The surface this antibody covered was a patchwork of strands, loops and short helical stretches on a PemK-like protein from the Terrabacteria group. It offered aromatic rings to lean against, a few charges, and exposed backbone for hydrogen bonds. Every structure and binding verdict here came from computation, not experiment.

The target had this sequence: MTSEDGPGPWEIWHARFDFSDGKGYKYRPVVVVGREEDGSLVMMVTSATNKLQLPHDYPIRHWEKVGLQKPSIARADRIARIPTDYLGTAGYIGRLDEEDRAALVVVLREIAEG

The starting antibody Fv was: VH: EVQLVQSGAEVKKPGSSVKVSCKASGGIFKFYAYSWVRQAPGQGLEWMGVINANNGRTNYAQKFQGRVTITADESTSTAYMELSSLRSEDTAVYYCARLKFSEYSPYLAYWGQGTLVTVSS VL: NFMLTQPHSVSESPGKTVTISCTRSSGSIESNYVQWYQQRPGSAPTTVIYEDNKRPSGVPDRFSGSIDSSSNSASLTISGLKTEDEADYYCQSDGKGPRYLVFGGGTKLTVL

Modelled complex:
Amino acid sequence: MTSEDGPGPWEIWHARFDFSDGKGYKYRPVVVVGREEDGSLVMMVTSATNKLQLPHDYPIRHWEKVGLQKPSIARADRIARIPTDYLGTAGYIGRLDEEDRAALVVVLREIAEG
Amino acid sequence: EVQLVQSGAEVKKPGSSVKVSCKASGGIFKFYAYSWVRQAPGQGLEWMGVINANNGRTNYAQKFQGRVTITADESTSTAYMELSSLRSEDTAVYYCARLKFSEYSPYLAYWGQGTLVTVSS
Amino acid sequence: NFMLTQPHSVSESPGKTVTISCTRSSGSIESNYVQWYQQRPGSAPTTVIYEDNKRPSGVPDRFSGSIDSSSNSASLTISGLKTEDEADYYCQSDGKGPRYLVFGGGTKLTVL
Repeated sequence: MTSEDGPGPWEIWHARFDFSDGKGYKYRPVVVVGREEDGSLVMMVTSATNKLQLPHDYPIRHWEKVGLQKPSIARADRIARIPTDYLGTAGYIGRLDEEDRAALVVVLREIAEG
Repeated sequence: EVQLVQSGAEVKKPGSSVKVSCKASGGIFKFYAYSWVRQAPGQGLEWMGVINANNGRTNYAQKFQGRVTITADESTSTAYMELSSLRSEDTAVYYCARLKFSEYSPYLAYWGQGTLVTVSS
Repeated sequence: NFMLTQPHSVSESPGKTVTISCTRSSGSIESNYVQWYQQRPGSAPTTVIYEDNKRPSGVPDRFSGSIDSSSNSASLTISGLKTEDEADYYCQSDGKGPRYLVFGGGTKLTVL
């Protein structure tokens, strides 16, 4: 028996993404930022080390503490809607630290306003 | 190196419960998910469920829903599987396994040695 | 949910090639990657193929995996058979990431 419904905001998960040609898929780390009906809104996370390539890339300060294996960037410009079922139980990584959450709220507000 | 060491064999009576332990080493325990898989004598592998050790969330195969409880104890780096209301057909070797996320998908990369549970009167 | 069906047993001579099939009952075999596990008698399973056709470190290249969309099946092929390859082999896939693991019924490989 499970006591949990689904992923919550600011949680970091391995999430499944289908390739656009429908032939295969990949798991990528994401930050959950919201939910719409049967889907989850997720922000892409990357360990790319040359790093801030998009205007709203955010280097996660406390990445190791929350279970990420490498220094990681949250790509606030890269938000996708995926089926919530693509966030399976085994894929939970951790939840963003309060400092990182506060910083990302500011970043997301800037995107919405500009 | 990753090691999963399970508790020893058990003999149980019908109607009782068994709790099998799986002590993990190699990495930070809470950053992983652990599955339990059983195998009755002469039979194939049967997935029972999974726990994410970081948040304690579980998912169970429908066949075992209501009888299985999977838990994790960070302080001892140990996952547990408890099966209640035992019947003779629950006689099996019970394995724990740790998932590894490759770049594309998870798979059961590391297995414990197995724990034989015999249910007999 | 779906089932994965394997032949109950296969046999072949040392040095030859054997192929073990794994047929998915509903939905496309391409929807979820297939893993293959080897289990020798008295031992825990070990992974020989993951993500359809990839080998973990230490697995010989005579083990290969493939997908056939037209028959909706996966296959494990073992070339240059050795007597130590005698084991049970299980295919495995999942439906929603690691949320539900589905194993095939297993295939006993006998090397004569």

I'll mark heavy-chain residues H: and light-chain residues L:, numbered sequentially along each chain; target residues carry no prefix.

At the start, CDR-H3 laid H:Phe101 against His14, Tyr27, Ala90 and Gly91, while H:Glu103 formed a salt bridge with Lys26. CDR-H2 gathered around Thr89 and Tyr92, H:Phe31 of CDR-H1 covered Val66 and Gly67, and L:Tyr33 of CDR-L1 held Tyr25. This design was the initial running best.

The first variant combined H:p.Tyr104Ile, L:p.Tyr33Leu and L:p.Arg99His, and was predicted to be harmless but no help. H:Ile104 kept Lys26, lost Phe19 and gained a main-chain hydrogen bond with Tyr27. L:Leu33 still rested on Tyr25 but, lacking a hydroxyl, lost the bond to its backbone. In CDR-L3, L:His99 traded a faint contact with Asp85 for packing against Gly88. Gains and losses may have cancelled, and the starting design stayed.

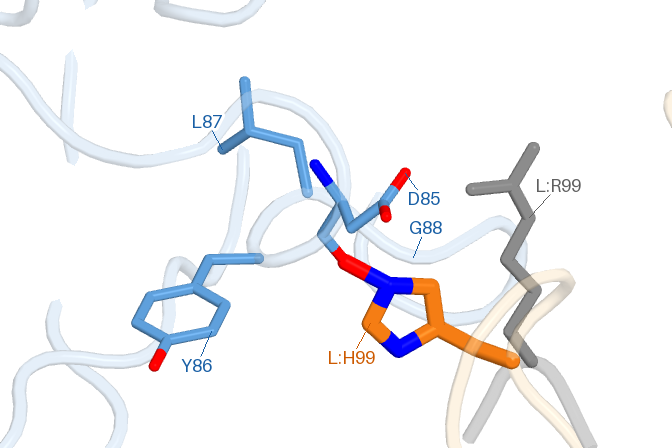
L:p.Arg99His is shown near Asp85 and Gly88, with the old side chain gray, the new one orange and target residues blue. The close-ups each come from a single predicted structure, whose polar contacts are dashed; the description keeps to bonds found in a majority of the models.

With H:p.Asn54Gly and L:p.Gly97Ser, the modelled interaction got stronger. H:Asn54 had packed against Tyr92 and bonded to the Ile93 backbone, whereas glycine only grazed Tyr92. L:Ser97 brushed Arg16, Tyr27, Asp85 and Gly88, where glycine had made no lasting contact, and L:Ser31 lost its backbone bond to Arg16. These contacts hardly explained the gain; perhaps glycine eased a turn in CDR-H2. Both mutations entered the running best.

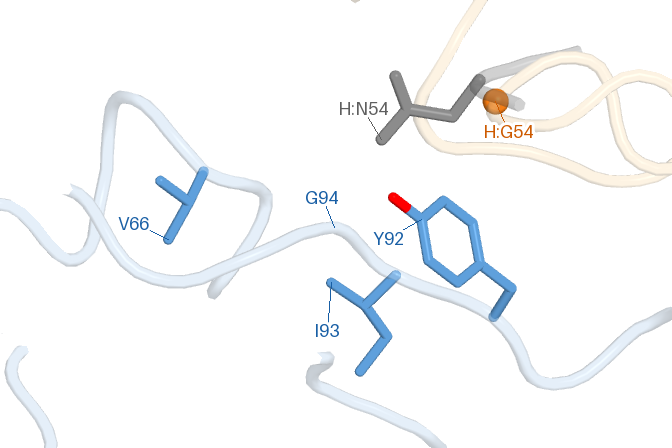
H:p.Asn54Gly is shown beside Tyr92 and Ile93.

L:p.Tyr33Arg with L:p.Lys96Ile left predicted affinity about unchanged. Arginine still lay against Tyr25 and bonded to its backbone, although the bond from its own backbone disappeared. L:Ile96 gave up lysine's salt bridge with Asp85 and merely skimmed Arg16. The H:Glu103 bridge to Lys26 also went, as did a main-chain bond between H:Tyr104 and Tyr27. These polar links apparently counted for little, and neither mutation was kept.

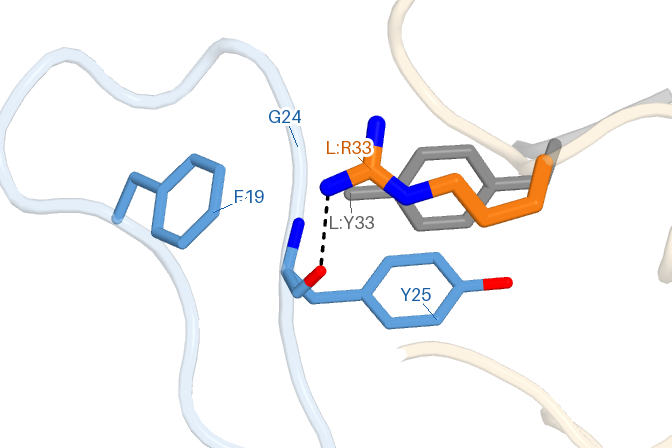
L:p.Tyr33Arg appears with Phe19, Gly24 and Tyr25.

Next came H:p.Tyr32Lys and H:p.Asn55Ile, which the calculation strongly disfavored. Position H:32 stayed at the fringe of Gln69, and H:Ile55 lay against Tyr92 as asparagine had, so the contacts did not explain the drop. Either mutation might have disturbed the shape of its loop.

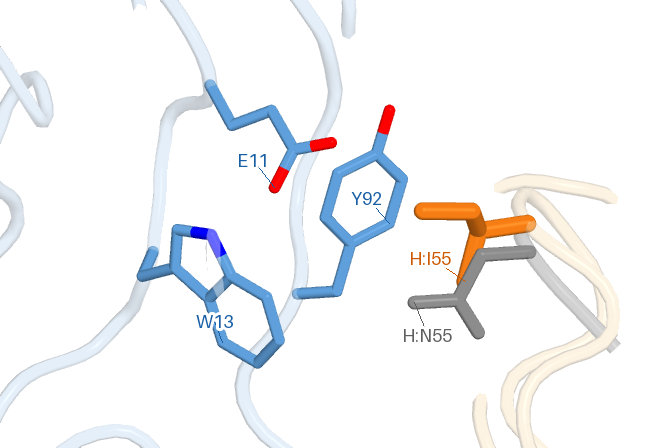
H:p.Asn55Ile is drawn with Glu11, Trp13 and Tyr92.

L:p.Tyr33Arg and L:p.Lys96Ile returned alongside L:p.Asn32Asp, and the trio roughly matched the running best in silico. L:Asp32 turned a glancing contact with Arg16 into a salt bridge, and L:Arg33 preserved the packing and hydrogen bonds at Tyr25. However, the L:Lys96 bridge to Asp85 and the H:Tyr104 bond to Tyr27 were lost again. The new charge pair brought no evident advantage, and the variant was set aside.

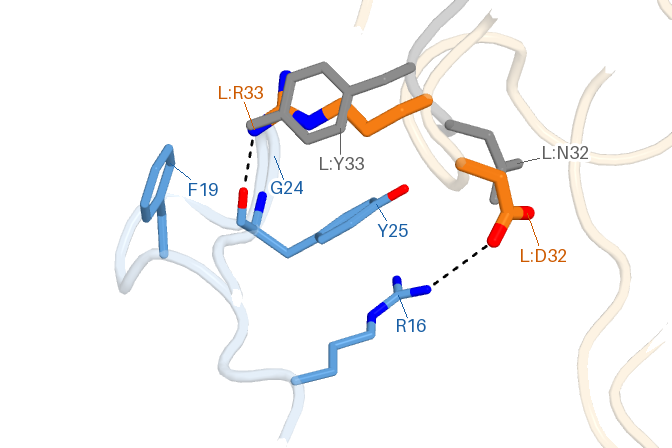
L:p.Tyr33Arg and L:p.Asn32Asp are shown near Arg16, Phe19 and Tyr25.

H:p.Leu99Ile, H:p.Ser102Ala and L:p.Pro98Gly together were expected to enhance affinity greatly. In CDR-H3, H:Ile99 settled against Ala90, which leucine had scarcely reached. H:Ala102 dropped serine's slight contact with Tyr27, and L:Gly98 gave up proline's packing against Tyr27 and Ala90. H:Glu103 lost both its salt bridge and its main-chain bond to Tyr27. Isoleucine branches closer to the backbone and may have fitted Ala90 better, or removing proline may have let the loops resettle; no mutation could be credited alone. All three joined the running best.

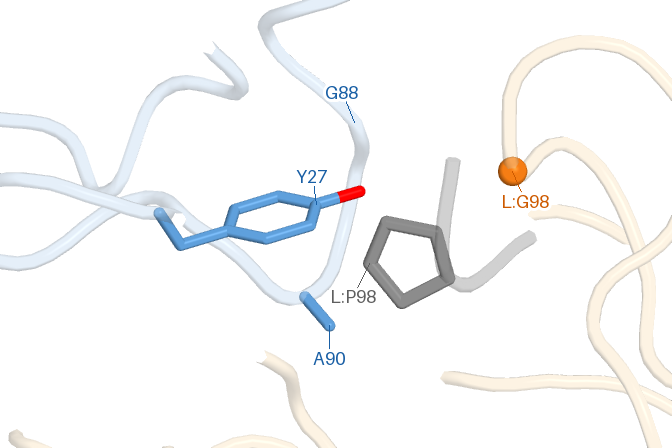
L:p.Pro98Gly appears beside Tyr27, Gly88 and Ala90.

A variant carrying H:p.Asn52Met, H:p.Asn59Ile and L:p.Tyr33Leu badly underperformed that design in silico. It yielded no trustworthy pose, so only the old contacts offered clues. H:Asn52 had hydrogen-bonded to the backbone of Thr89, Ala90 and Tyr92, while H:Asn59 had only grazed Thr89. Since leucine at L:33 had been tolerated earlier, losing the H:Asn52 amide seemed the likeliest cause.

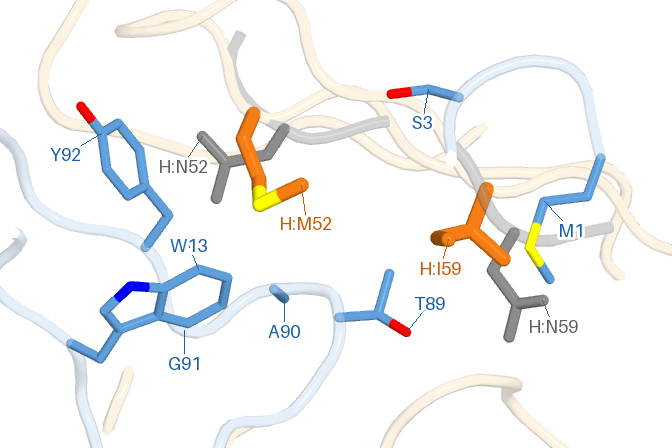
H:p.Asn52Met and H:p.Asn59Ile are drawn with Trp13, Thr89, Ala90 and Tyr92.

The set H:p.Ala33Met, H:p.Phe101Asp and H:p.Ser105Trp was predicted to be very harmful. H:Asp101 held none of phenylalanine's contacts, H:Met33 only skimmed Ala90 where alanine had sat snugly, and H:Trp105 lay against Tyr27 as serine had. The antibody shifted, picking up contacts with Gln69 and His14 through other residues but losing H:Phe31's hold on Val66 and H:Asn52's bond to Thr89. A charge in place of the ring, plus extra bulk nearby, probably spoiled the fit.

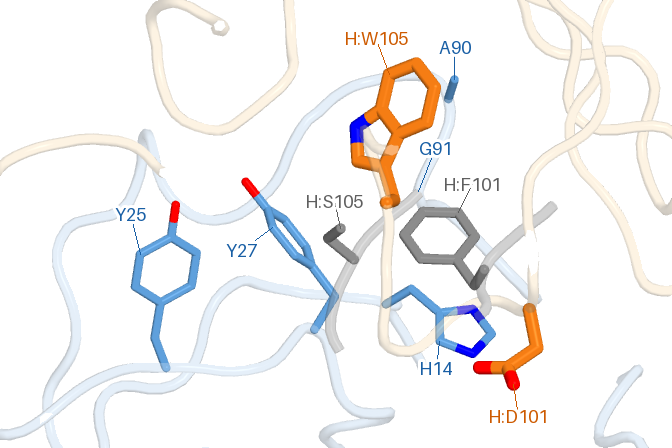
H:p.Phe101Asp and H:p.Ser105Trp are shown with His14, Tyr25, Tyr27 and Ala90.

With H:p.Phe31Tyr, H:p.Phe101Tyr and H:p.Tyr104Met, the modelled interaction got much weaker. H:Tyr31 bonded to the Lys65 backbone but left Val66. H:Tyr101 retained the ring's packing and added bonds to the Ala90 and Gly91 backbone, while H:Met104 reproduced tyrosine's contacts. Extra hydrogen bonds were no guarantee of improvement. A hydroxyl must shed water to be buried, and that cost may have gone unrepaid.

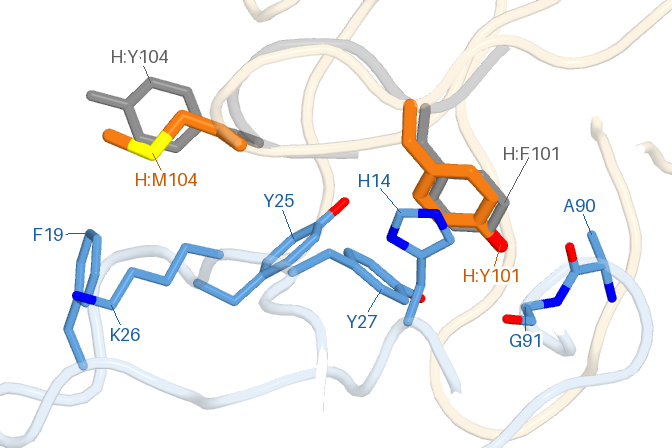
H:p.Phe101Tyr and H:p.Tyr104Met appear among His14, Phe19, Lys26, Tyr27 and Ala90.

Pairing H:p.Asn55Glu with H:p.Phe101Leu was expected to reduce affinity sharply. The antibody could not be placed reliably, leaving the new contacts unknown. Leucine is hydrophobic but may have been a poor substitute for a flat ring against His14 and Tyr27. Glutamate also put a charge where H:Asn55 had met Tyr92.

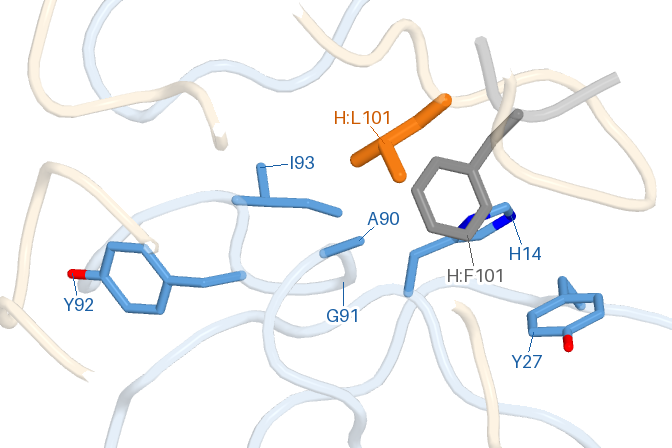
H:p.Phe101Leu is drawn near His14, Tyr27, Ala90 and Gly91.

The calculation heavily disfavored H:p.Phe101Gln with H:p.Pro106Gly, and no dependable binding geometry emerged. Both original residues had leaned on Tyr27. Replacing them plausibly stripped nonpolar cover from that tyrosine, and exchanging proline for glycine may also have loosened CDR-H3.

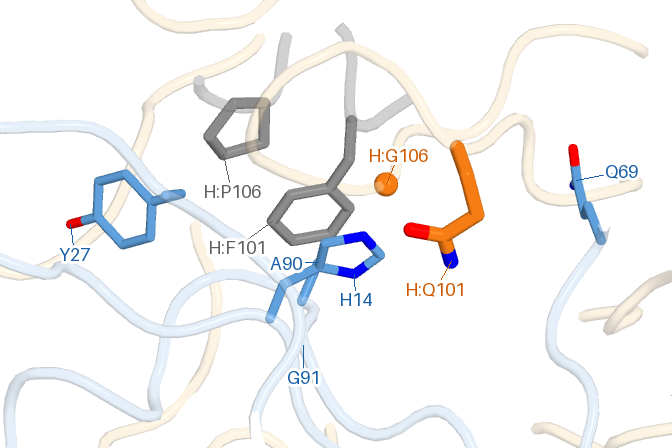
H:p.Phe101Gln and H:p.Pro106Gly are shown with His14, Tyr27 and Ala90.

Then H:p.Phe31Val, H:p.Pro106Gln and L:p.Tyr33Trp underperformed in silico by a wide margin. The smaller H:Val31 reached Gly67 but not Val66, and H:Gln106 replaced proline's packing against Tyr27 with a hydrogen bond. L:Trp33 spread across Phe19 and Tyr25 while losing the bond from its own backbone, and L:Asn32 and L:Asp94 gained contacts with Tyr25. Those light-chain additions seemingly could not offset the lost heavy-chain packing.

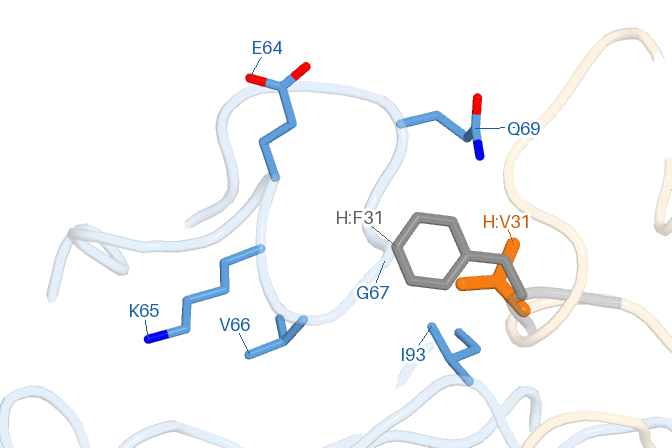
H:p.Phe31Val appears beside Lys65, Val66 and Gly67.

H:p.Asn55Val combined with H:p.Phe101Gln was predicted to do substantial harm. No credible pose showed what became of the contacts at Tyr92 or around His14 and Tyr27. Glutamine at H:101 had now fared poorly with different partners, which pointed toward the missing ring, although valine could have contributed.

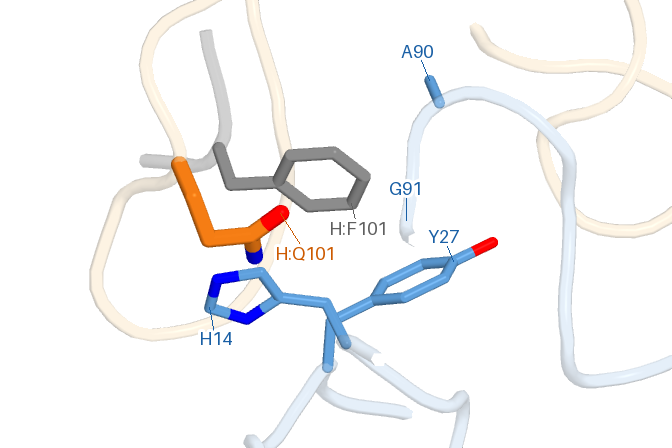
H:p.Phe101Gln is drawn with His14, Tyr27, Ala90 and Gly91.

Under H:p.Tyr32His, H:p.Gly54Asp and H:p.Asn55Asp, the modelled interaction became far weaker. Both aspartates lay against Tyr92, and H:His32 lost the faint contact with Gln69. H:Arg57 exchanged its bond to the Gly6 backbone for a salt bridge with Glu11 and packing against Trp13, while H:Phe31 left Val66. Adjacent negative charges beside an aromatic ring may have been costly, as may the loss of glycine's flexibility.

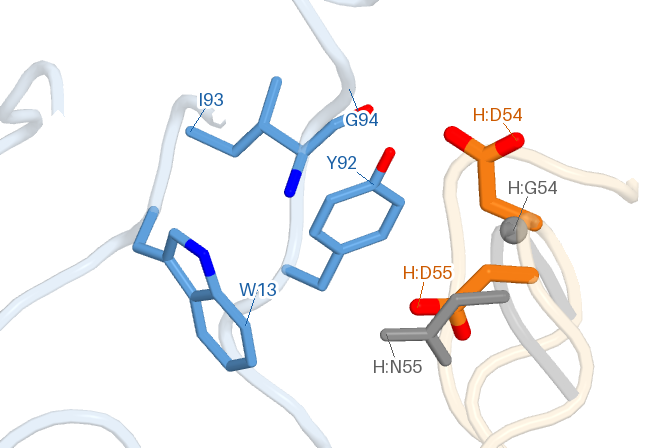
H:p.Asn55Asp and H:p.Gly54Asp are shown near Trp13, Tyr92 and Ile93.

H:p.Phe101Arg with H:p.Glu103Asp was expected to reduce affinity, plainly though less drastically. Arginine packed against His14 and Ile93 and bonded to the Ala90 and Tyr92 backbone, but abandoned Tyr27. H:Asp103 remained as peripheral as glutamate. H:Tyr32 gained a bond to Gln69, while Ala90 lost its bond from H:Asn52 and its packing with H:Ile99. Arginine's long, flat-tipped side chain perhaps replaced the ring in part.

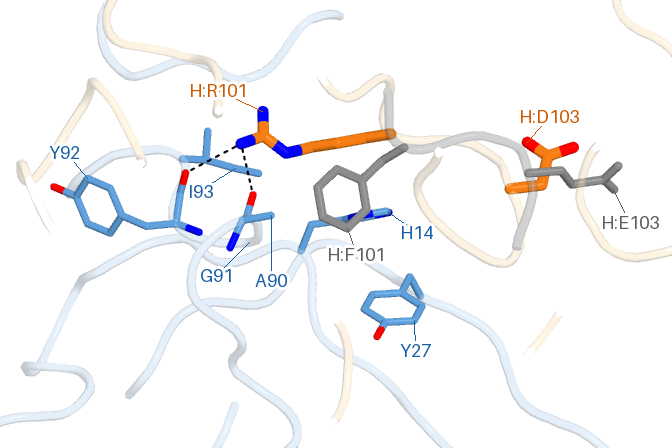
H:p.Phe101Arg and H:p.Glu103Asp appear with His14, Tyr27, Ala90, Tyr92 and Ile93.

The combination of H:p.Ala33Asn, H:p.Phe101Asn and L:p.Tyr33Met was strongly disfavored by the calculation, and its placement on the target was uncertain. Both heavy-chain mutations put polar amides where nonpolar side chains had met Ala90, a plausible source of trouble. Methionine's effect at Tyr25 could not be separated out.

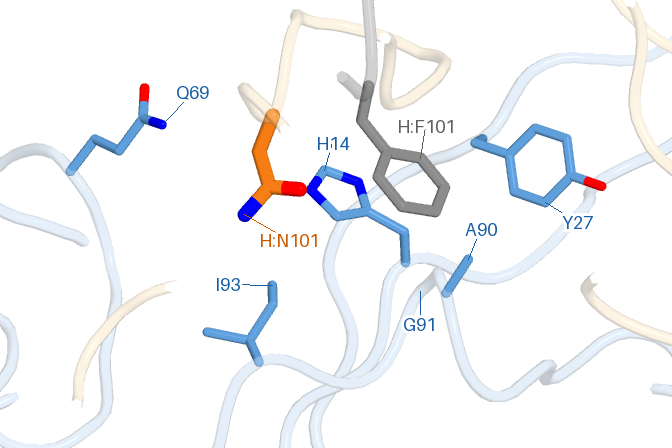
H:p.Phe101Asn is drawn beside His14, Tyr27, Ala90 and Gly91.

The overall best therefore carried H:p.Asn54Gly, H:p.Leu99Ile, H:p.Ser102Ala, L:p.Gly97Ser and L:p.Pro98Gly. It far outperformed the starting design in silico, and its interface was predicted with confidence.

Its sequence was: VH: EVQLVQSGAEVKKPGSSVKVSCKASGGIFKFYAYSWVRQAPGQGLEWMGVINAGNGRTNYAQKFQGRVTITADESTSTAYMELSSLRSEDTAVYYCARIKFAEYSPYLAYWGQGTLVTVSS VL: NFMLTQPHSVSESPGKTVTISCTRSSGSIESNYVQWYQQRPGSAPTTVIYEDNKRPSGVPDRFSGSIDSSSNSASLTISGLKTEDEADYYCQSDGKSGRYLVFGGGTKLTVL

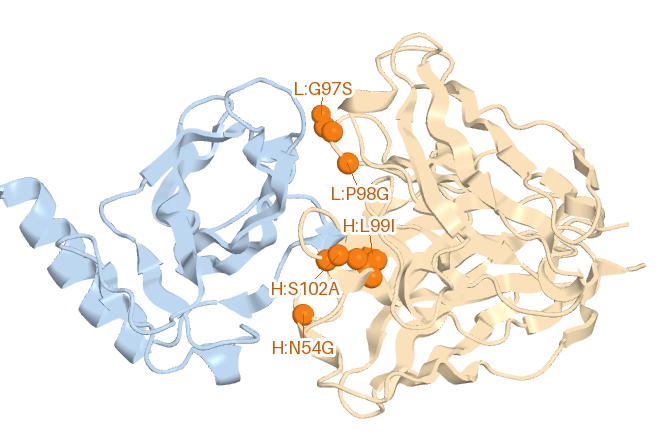
The whole final complex is shown with the target pale blue, the binder pale orange and side chains that differ from the start as orange spheres.

So what did this target want? The predictions favored nonpolar cover over His14, Tyr27, Ala90 and Gly91: phenylalanine at H:101, supported by alanine at H:33, isoleucine at H:99 and proline at H:106. Around Thr89 and Tyr92 they favored small neutral residues, with H:Asn52 bonding to exposed backbone and H:Asn55 resting on the ring beside H:Gly54. At the flanks, H:Phe31 covered Val66, H:Tyr104 covered Phe19 and Lys26, and L:Tyr33 held Tyr25, where leucine or arginine could also be tolerated.

Because mutations always came in groups, these preferences remained inferences. Still, every variant that replaced H:Phe101, H:Asn55, H:Phe31 or H:Pro106 lost predicted affinity, whereas the salt bridges to Lys26 and Asp85 looked dispensable. The predictions favored keeping the close nonpolar fit, and avoiding charges, hydroxyls or extra bulk within it, even when they offered a new hydrogen bond.